The binder, an antibody Fv, covers a mostly helical surface of a DUF3791 domain-containing protein from Cloacibacillus porcorum, where tyrosines lie among acidic and basic side chains. All structures and binding changes here are computed predictions, not measurements.

Target: MKIGYNFYEINTHYEEAGGVDRLEKKAEFVSSCIEAYKVRHAMKGADAANMFEKEGVLDYLIDGYDVLHTQSLEYVIDEIELYLKKRGAVR

Starting design: VH: EVQLQQSGAELVKAGASVKLSCPASGLTSTKYWMHWVKQRPEQGLEWIGRIYPKDGDTKFDPKFQGKATITADTSSNTAYLQLSSLTSEDTAVYYCARTQSGSLAYWGQGTTLTVSS VL: DIQMTQSSSSFSVSLGDRVTITCKATEDVVFRLAWYQQKPGSAPRLLISGTSTLRTGVPSRFSGSGSGKDYTLSITSLQTEDVATYYCQQNLGVVSTFGGGTKLEIK

Co-folded model of the target and the binder:
Amino acid sequence: MKIGYNFYEINTHYEEAGGVDRLEKKAEFVSSCIEAYKVRHAMKGADAANMFEKEGVLDYLIDGYDVLHTQSLEYVIDEIELYLKKRGAVR
Amino acid sequence: EVQLQQSGAELVKAGASVKLSCPASGLTSTKYWMHWVKQRPEQGLEWIGRIYPKDGDTKFDPKFQGKATITADTSSNTAYLQLSSLTSEDTAVYYCARTQSGSLAYWGQGTTLTVSS
Amino acid sequence: DIQMTQSSSSFSVSLGDRVTITCKATEDVVFRLAWYQQKPGSAPRLLISGTSTLRTGVPSRFSGSGSGKDYTLSITSLQTEDVATYYCQQNLGVVSTFGGGTKLEIK
């Protein structure tokens, strides 16, 4: 069961001036966030990944990569929760 | 390559309803949002709403609640905008647009709707 | 719902100018801000997503910046093909909204 995004999936969704290495780092970061979010919220299967794609969390993480990837994973998951609240995605 | 091929101009009488279509080609996934945008003559862009065709989840600007209905048919890769109780204020170009990276990367050419009295 | 304001509805510009178009949100939009160009008779064209990410094929003289409630689109060395109307859009909230547009006109 796929629980994160690989390099090919990120490359097909996003255009990236920083080249292949930067895309790979972003894909690794996104995958870590999906897994951590899934664990914190006890989500099943690919539900976290599907929600991240649908609700724009992928876009948020990619657009904010330069700042967010330097933070602890715990902090980033807190920021994702705040983002989802502002978007009205969580009930 | 994603292409959104909207139908041509519509002329419809006030009080009637119309259903505009946005057939898409080049889609390999159902994981995208389709949006509808209104532009009256010489005016700005107004966001109407969006639909996630995979699960039918739909959101609207409150200004269009009761006026607009958005649906999608995944078997034909077509999104629809239905406008009810048409008035002259509904005369506009209507665009469909599809997201990539959270923004409207692919736009249809627009359908001009003219509401006659 | 989040409202977007573009304070100038039009600018008179000259070729080669540096042009800055501003967009202000009523709430922090957390970089979920896009810029579109529209020429008469055509659909809008996405220029910039995520505040500053240039769409492939968009000339490098375009740039975007901003944070919180305040965002800008900049065009350096204006060209004739840049004469158009520019819209911002927030795509954070449940309801997405466009700014009112800023039209560039040649002096």
């Amino acid at each position: 069961m796929k629980i994160g995004y690989n390099f090919y999936e990120i490359n097909t969704h996003y255009e990236e001036a920083g080249g292949v290495d930067r895309l790979e780092k972003k894909a690794e970061f996104v995958s870590s966030c999906i897994e951590a979010y899934k664990v914190r919220h006890a989500m099943k299967g690919a539900d976290a990944a599907n929600m991240f794609e649908k609700e724009g969390v992928l876009d948020y993480l990619i657009d904010g990569y330069d700042v967010l990837h330097t933070q602890s994973l715990e902090y980033v998951i807190d920021e994702i929760e705040l983002y989802l609240k502002k978007r009205g995605a969580v009930r | 390559e994603v292409q959104l091929q909207q139908s041509g101009a519509e002329l419809v009488k006030a009080g009637a309803s119309v259903k505009l279509s946005c057939p898409a080609s080049g889609l390999t996934s159902t994981k995208y949002w389709m949006h509808w945008v209104k532009q009256r003559p010489e005016q700005g862009l107004e966001w109407i709403g969006r639909i996630y065709p995979k699960d039918g989840d739909t959101k609207f600007d409150p200004k269009f609640q009761g006026k607009a209905t958005i649906t999608a048919d995944t078997s034909s890769n077509t999104a629809y905008l239905q406008l009810s109780s048409l008035t002259s204020e509904d005369t506009a170009v209507y665009y469909c647009a599809r997201t990539q990276s959270g923004s409207l990367a692919y736009w249809g050419q627009g359908t001009t709707l003219t509401v006659s009295s | 719902d989040i409202q977007m304001t573009q304070s100038s509805s039009s600018f008179s510009v000259s070729l080669g100018d540096r042009v800055t178009i501003t967009c202000k949100a009523t709430e922090d939009v957390v970089f979920r801000l896009a810029w579109y160009q529209q020429k008469p008779g055509s659909a809008p064209r996405l220029l910039i997503s995520g505040t500053s990410t240039l769409r492939t094929g968009v000339p490098s003289r375009f740039s975007g910046s901003g944070s919180g409630k305040d965002y800008t689109l900049s065009i350096t060395s204006l060209q004739t093909e840049d004469v158009a109307t520019y819209y911002c859009q927030q795509n954070l909230g449940v309801v997405s909204t466009f700014g009112g547009g800023t039209k560039l006109e040649i002096k």

Numbering is sequential along each chain, not by an antibody scheme. Each variant is made from the best design so far, the incumbent, and compared with it.

We begin with heavy-chain S101→G in CDR-H3 and light-chain L92→Y in CDR-L3. This variant's predicted binding outperforms the starting design's. Glycine gives up serine's packing on target Y14. Tyrosine rests on target Y83 and K86, as leucine did, but loses a backbone hydrogen bond to target R87, while light-chain E27 gains a salt bridge with target K86. Both mutations carry forward, though this comparison cannot divide the credit.

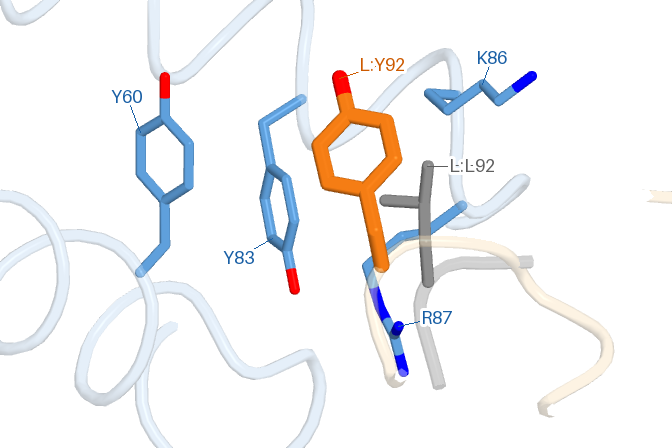
Light-chain L92→Y, with the old side chain gray, the new one orange, and target Y60, Y83, K86 and R87 blue. Dashes in these pictures mark polar contacts in a single prediction; only those that persist from model to model count as bonds in the text.

Heavy-chain Y52→E, in CDR-H2, seems to diminish predicted affinity sharply. Glutamate trades packing on target K54 for a salt bridge, and heavy-chain W33 loses its hydrogen bond to that lysine's backbone. Lysine has a long nonpolar stem, and covering it may matter more than adding another opposite charge. Tyrosine stays.

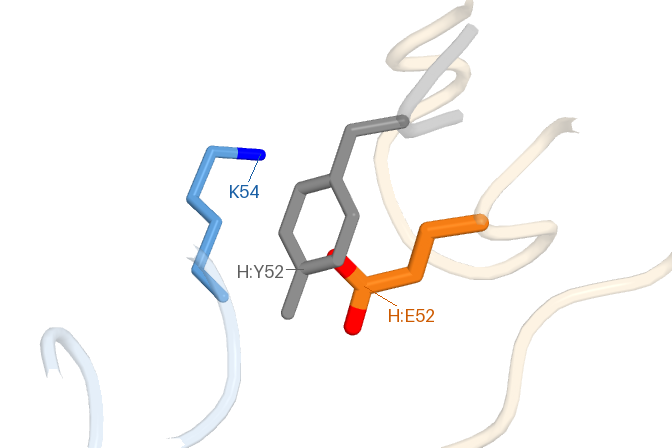
Heavy-chain Y52→E beside target K54.

Modelled binding after heavy-chain Y52→H and light-chain Y92→L is weaker. Histidine still lies against target K54, and leucine against target Y83 and K86, but the salt bridge from light-chain E27 disappears. Either mutation could be responsible, and neither is kept.

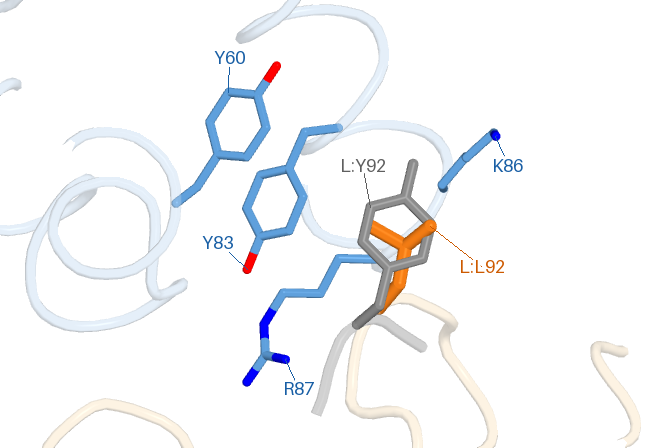
Light-chain Y92→L with target Y60, Y83, K86 and R87.

Here heavy-chain G101→A, with light-chain L54→P in CDR-L2, keeps predicted binding about steady. Alanine settles against target Y14, proline only grazes target E15 as leucine did, and the backbone of light-chain T56 gains a hydrogen bond to that glutamate. The added contacts bring no clear benefit, so the incumbent stands.

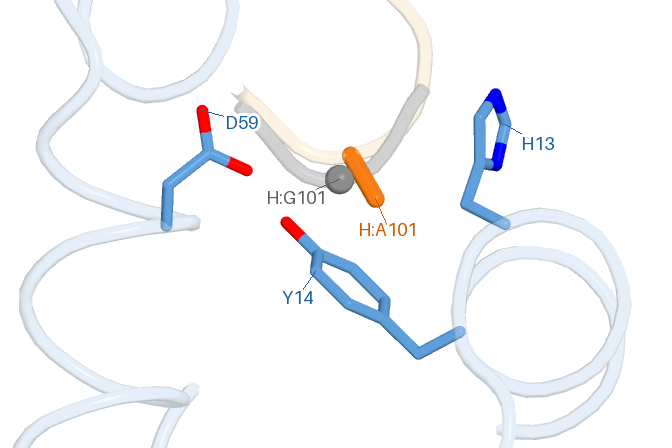
Heavy-chain G101→A near target H13, Y14 and D59.

The variant with heavy-chain Y52→D and G101→D falls far short of the incumbent in predicted binding. Its placement on the target is too uncertain for contacts to explain why. The result echoes the earlier acid at heavy-chain 52, but either aspartate could contribute, and both are dropped.

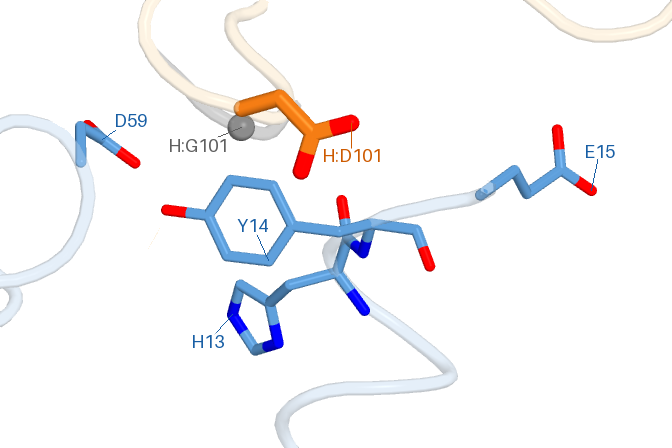
Heavy-chain G101→D, laid onto the earlier design's pose, with target H13, Y14, E15 and D59.

Together, heavy-chain G101→N, light-chain R32→W in CDR-L1 and light-chain N91→V in CDR-L3 seem to diminish modelled affinity. The new asparagine packs against target Y14 and D59, while position 91 loses its backbone hydrogen bond to target R87. Tryptophan contacts target G56, Y60 and Y83, but forfeits arginine's salt bridges with target D59 and D63 and its hydrogen bond to Y83. Losing the positive charge beside those acids is a plausible cost, though it is not isolated. The incumbent remains.

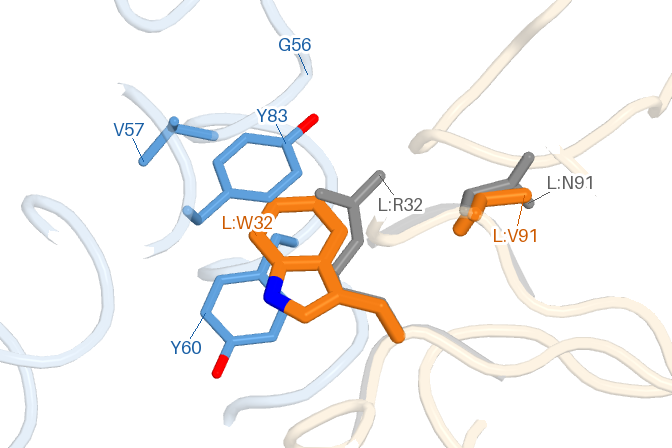
Light-chain R32→W and N91→V, the old binder laid onto the new pose, with target G56, V57, Y60 and Y83.

Predicted binding after light-chain G93→A, in CDR-L3, is stronger. Where glycine only brushed target R87, alanine's backbone hydrogen-bonds to it, and the backbone of light-chain Y92 gains a bond to target Y83. Alanine is less flexible than glycine, so it may steady the loop in a shape that suits this helix. It joins the incumbent.

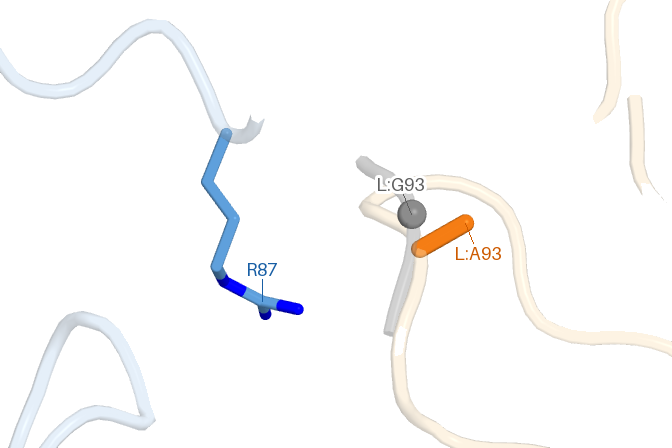
Light-chain G93→A beside target R87.

Here light-chain N91→D, V95→P and S96→W, all in CDR-L3, raise computed binding. Position 91 goes from glancing contact to a backbone hydrogen bond with target R87, whose charge may also suit aspartate. Tryptophan just reaches that arginine, and proline, like valine, makes no lasting contact. Elsewhere, light-chain A93 and heavy-chain K59 gain packing on target K86 and G88, respectively, while heavy-chain K31 loses its packing on target E53. All three mutations carry forward, their separate effects unknown.

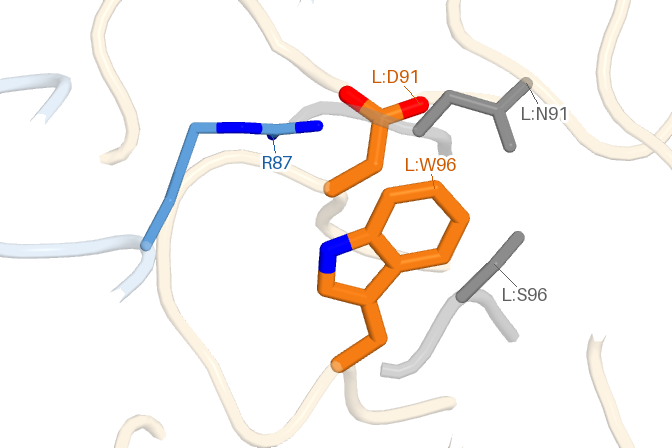
Light-chain N91→D and S96→W with target R87.

The heavy-chain D57→E variant's predicted binding parallels the incumbent's. The longer CDR-H2 acid no longer packs against target K54, but keeps the salt bridge and remains near the like charge of target E55. Charge may count for more than length here. Aspartate stays.

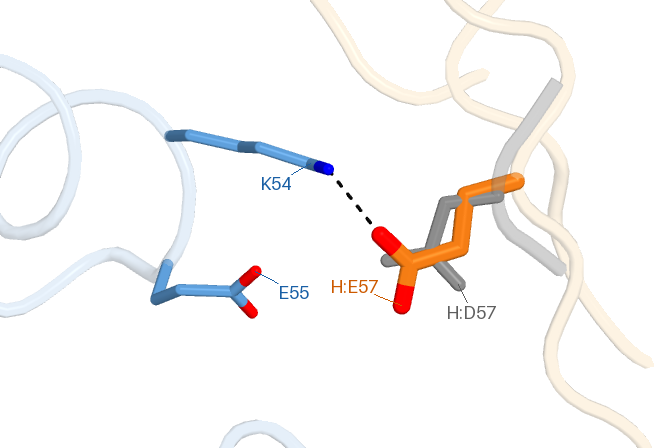
Heavy-chain D57→E with target K54 and E55.

Light-chain V30→S, in CDR-L1, and W96→Q seem to enhance predicted affinity. Serine largely withdraws from target Y60, and glutamine skims target R87 as tryptophan did, so their own contacts do not explain the gain. It may be indirect: light-chain R32 now packs against target D59 and hydrogen-bonds to its backbone, and heavy-chain K31 regains its packing on target E53. Both mutations are kept.

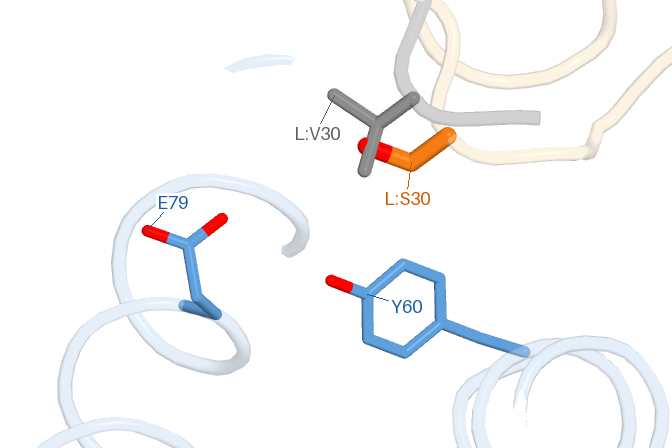
Light-chain V30→S with target Y60 and E79.

Modelled binding after heavy-chain R50→Y and K59→R, both in CDR-H2, is about the same. Tyrosine removes a positive charge near target R87. The new arginine forms a salt bridge with target E55 and a hydrogen bond to the R87 backbone, but approaches the like-charged target K54. Light-chain R32 also loses its bond to the target D59 backbone and its packing on Y83. Gains and losses may cancel, and the incumbent holds.

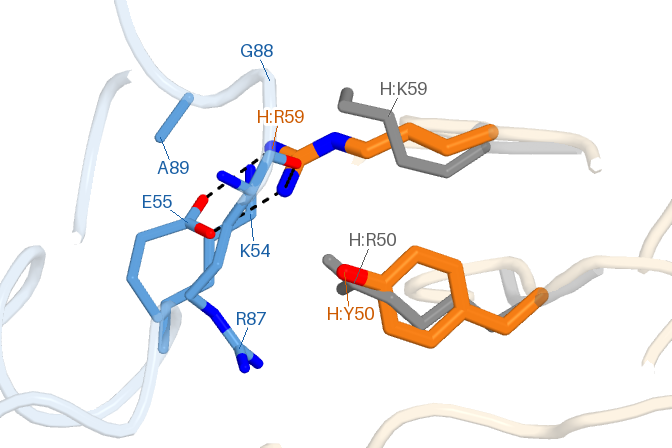
Heavy-chain K59→R and R50→Y with target K54, E55, R87, G88 and A89.

Here heavy-chain Y52→R and K59→R keep predicted binding roughly steady. Position 59 again pairs with target E55. At position 52, arginine preserves the packing on target K54 despite their like charges. This fits the idea that packing matters there, although the other mutation could mask a cost. Neither is adopted.

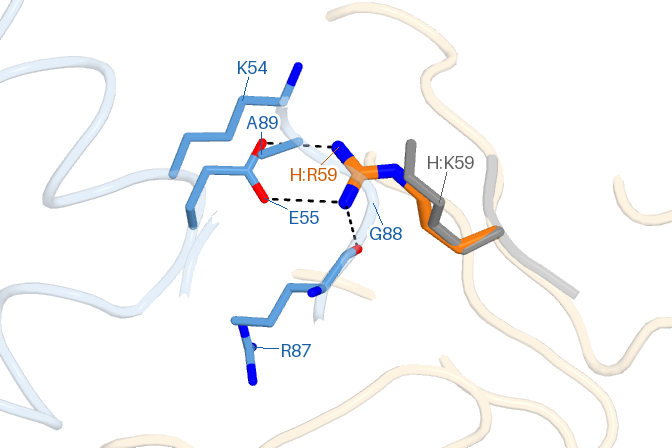
Heavy-chain K59→R with target K54, E55, R87, G88 and A89.

The variant with heavy-chain K31→H in CDR-H1, heavy-chain D57→H and light-chain Y92→L greatly underperforms the incumbent in computed binding. The histidines, likely mostly neutral, still contact target E53 and K54 but lose the salt bridges. Leucine lacks the packing that tyrosine now makes on target Y60. Any of these losses could matter, and the set is discarded.

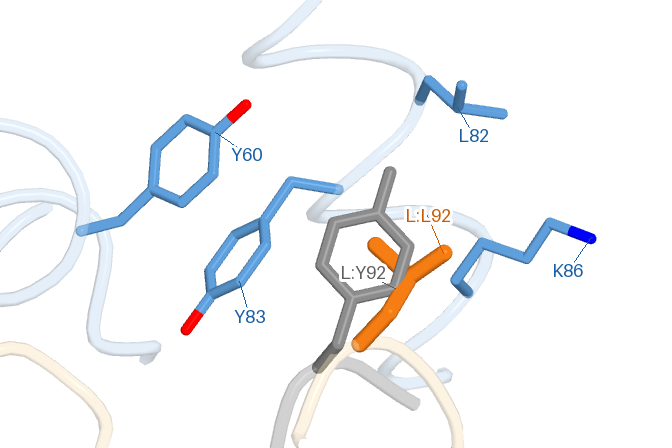
Light-chain Y92→L with target Y60, L82, Y83 and K86.

Light-chain Y92→L alone seems to diminish predicted affinity greatly. Leucine keeps contact with target Y83 and K86 but misses Y60. Light-chain E27 loses its salt bridge, and light-chain R32 its packing and hydrogen bond at target D59. The larger aromatic ring probably spans this patch and helps seat CDR-L1. Tyrosine is retained.

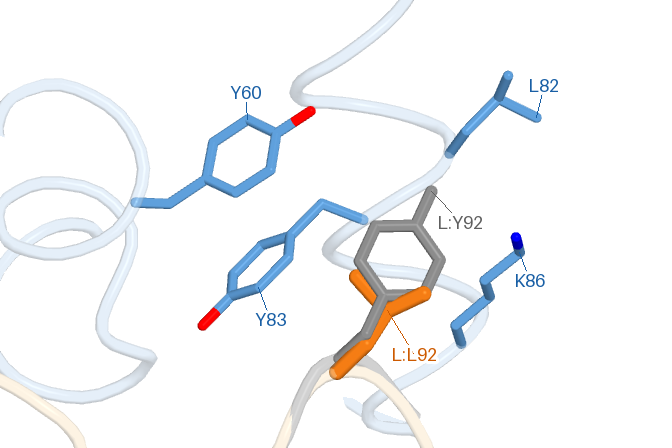
Light-chain Y92→L among target Y60, L82, Y83 and K86.

Predicted binding after light-chain T56→P, in CDR-L2, is essentially the same. Threonine has no stable contact in the incumbent and proline scarcely reaches target E15, suggesting a peripheral position. The mutation is not kept.

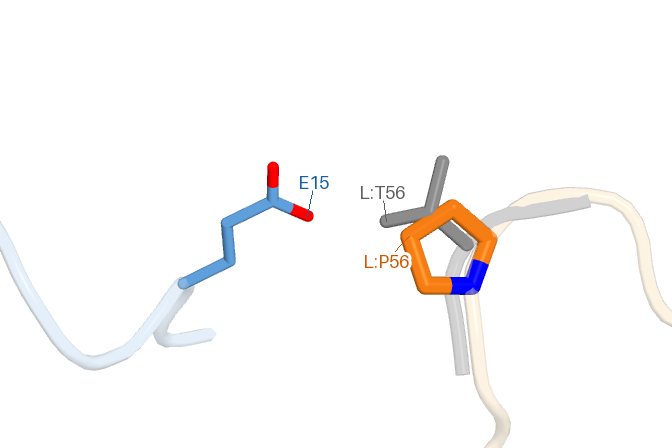
Light-chain T56→P near target E15.

The best design overall carries heavy-chain S101→G and light-chain V30→S, N91→D, L92→Y, G93→A, V95→P and S96→Q. It is predicted to bind far better than the start, with a confidently modelled interface.

Final design: VH: EVQLQQSGAELVKAGASVKLSCPASGLTSTKYWMHWVKQRPEQGLEWIGRIYPKDGDTKFDPKFQGKATITADTSSNTAYLQLSSLTSEDTAVYYCARTQGGSLAYWGQGTTLTVSS VL: DIQMTQSSSSFSVSLGDRVTITCKATEDVSFRLAWYQQKPGSAPRLLISGTSTLRTGVPSRFSGSGSGKDYTLSITSLQTEDVATYYCQQDYAVPQTFGGGTKLEIK

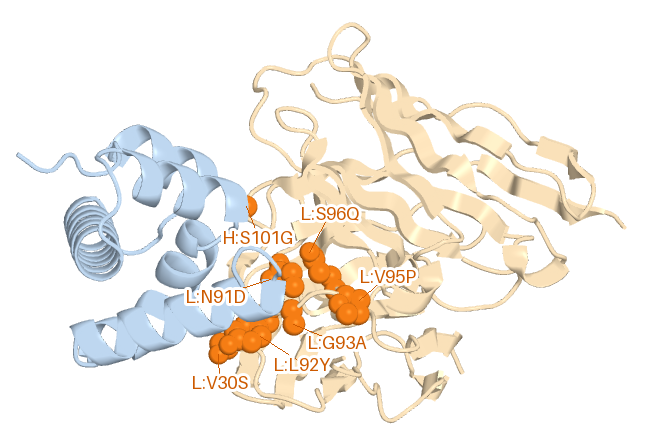
The final complex, target pale blue and binder pale orange, with side chains that differ from the start as orange spheres.

Against this target, the predictions most clearly favor tyrosine at light-chain 92, spanning target Y60, Y83 and K86, and alanine over glycine at light-chain 93. At heavy-chain 52 they favor a side chain that packs along target K54, as tyrosine does. Less directly, they support arginine at light-chain 32 facing target D59 and D63, lysine at heavy-chain 31 for target E53, and acids at heavy-chain 57 and light-chain 27 for target K54 and K86, respectively. Aspartate at light-chain 91, beside target R87, is favored only as part of a group. The predictions argue against an acid at heavy-chain 52, leucine at light-chain 92, and combinations that strip away these salt bridges.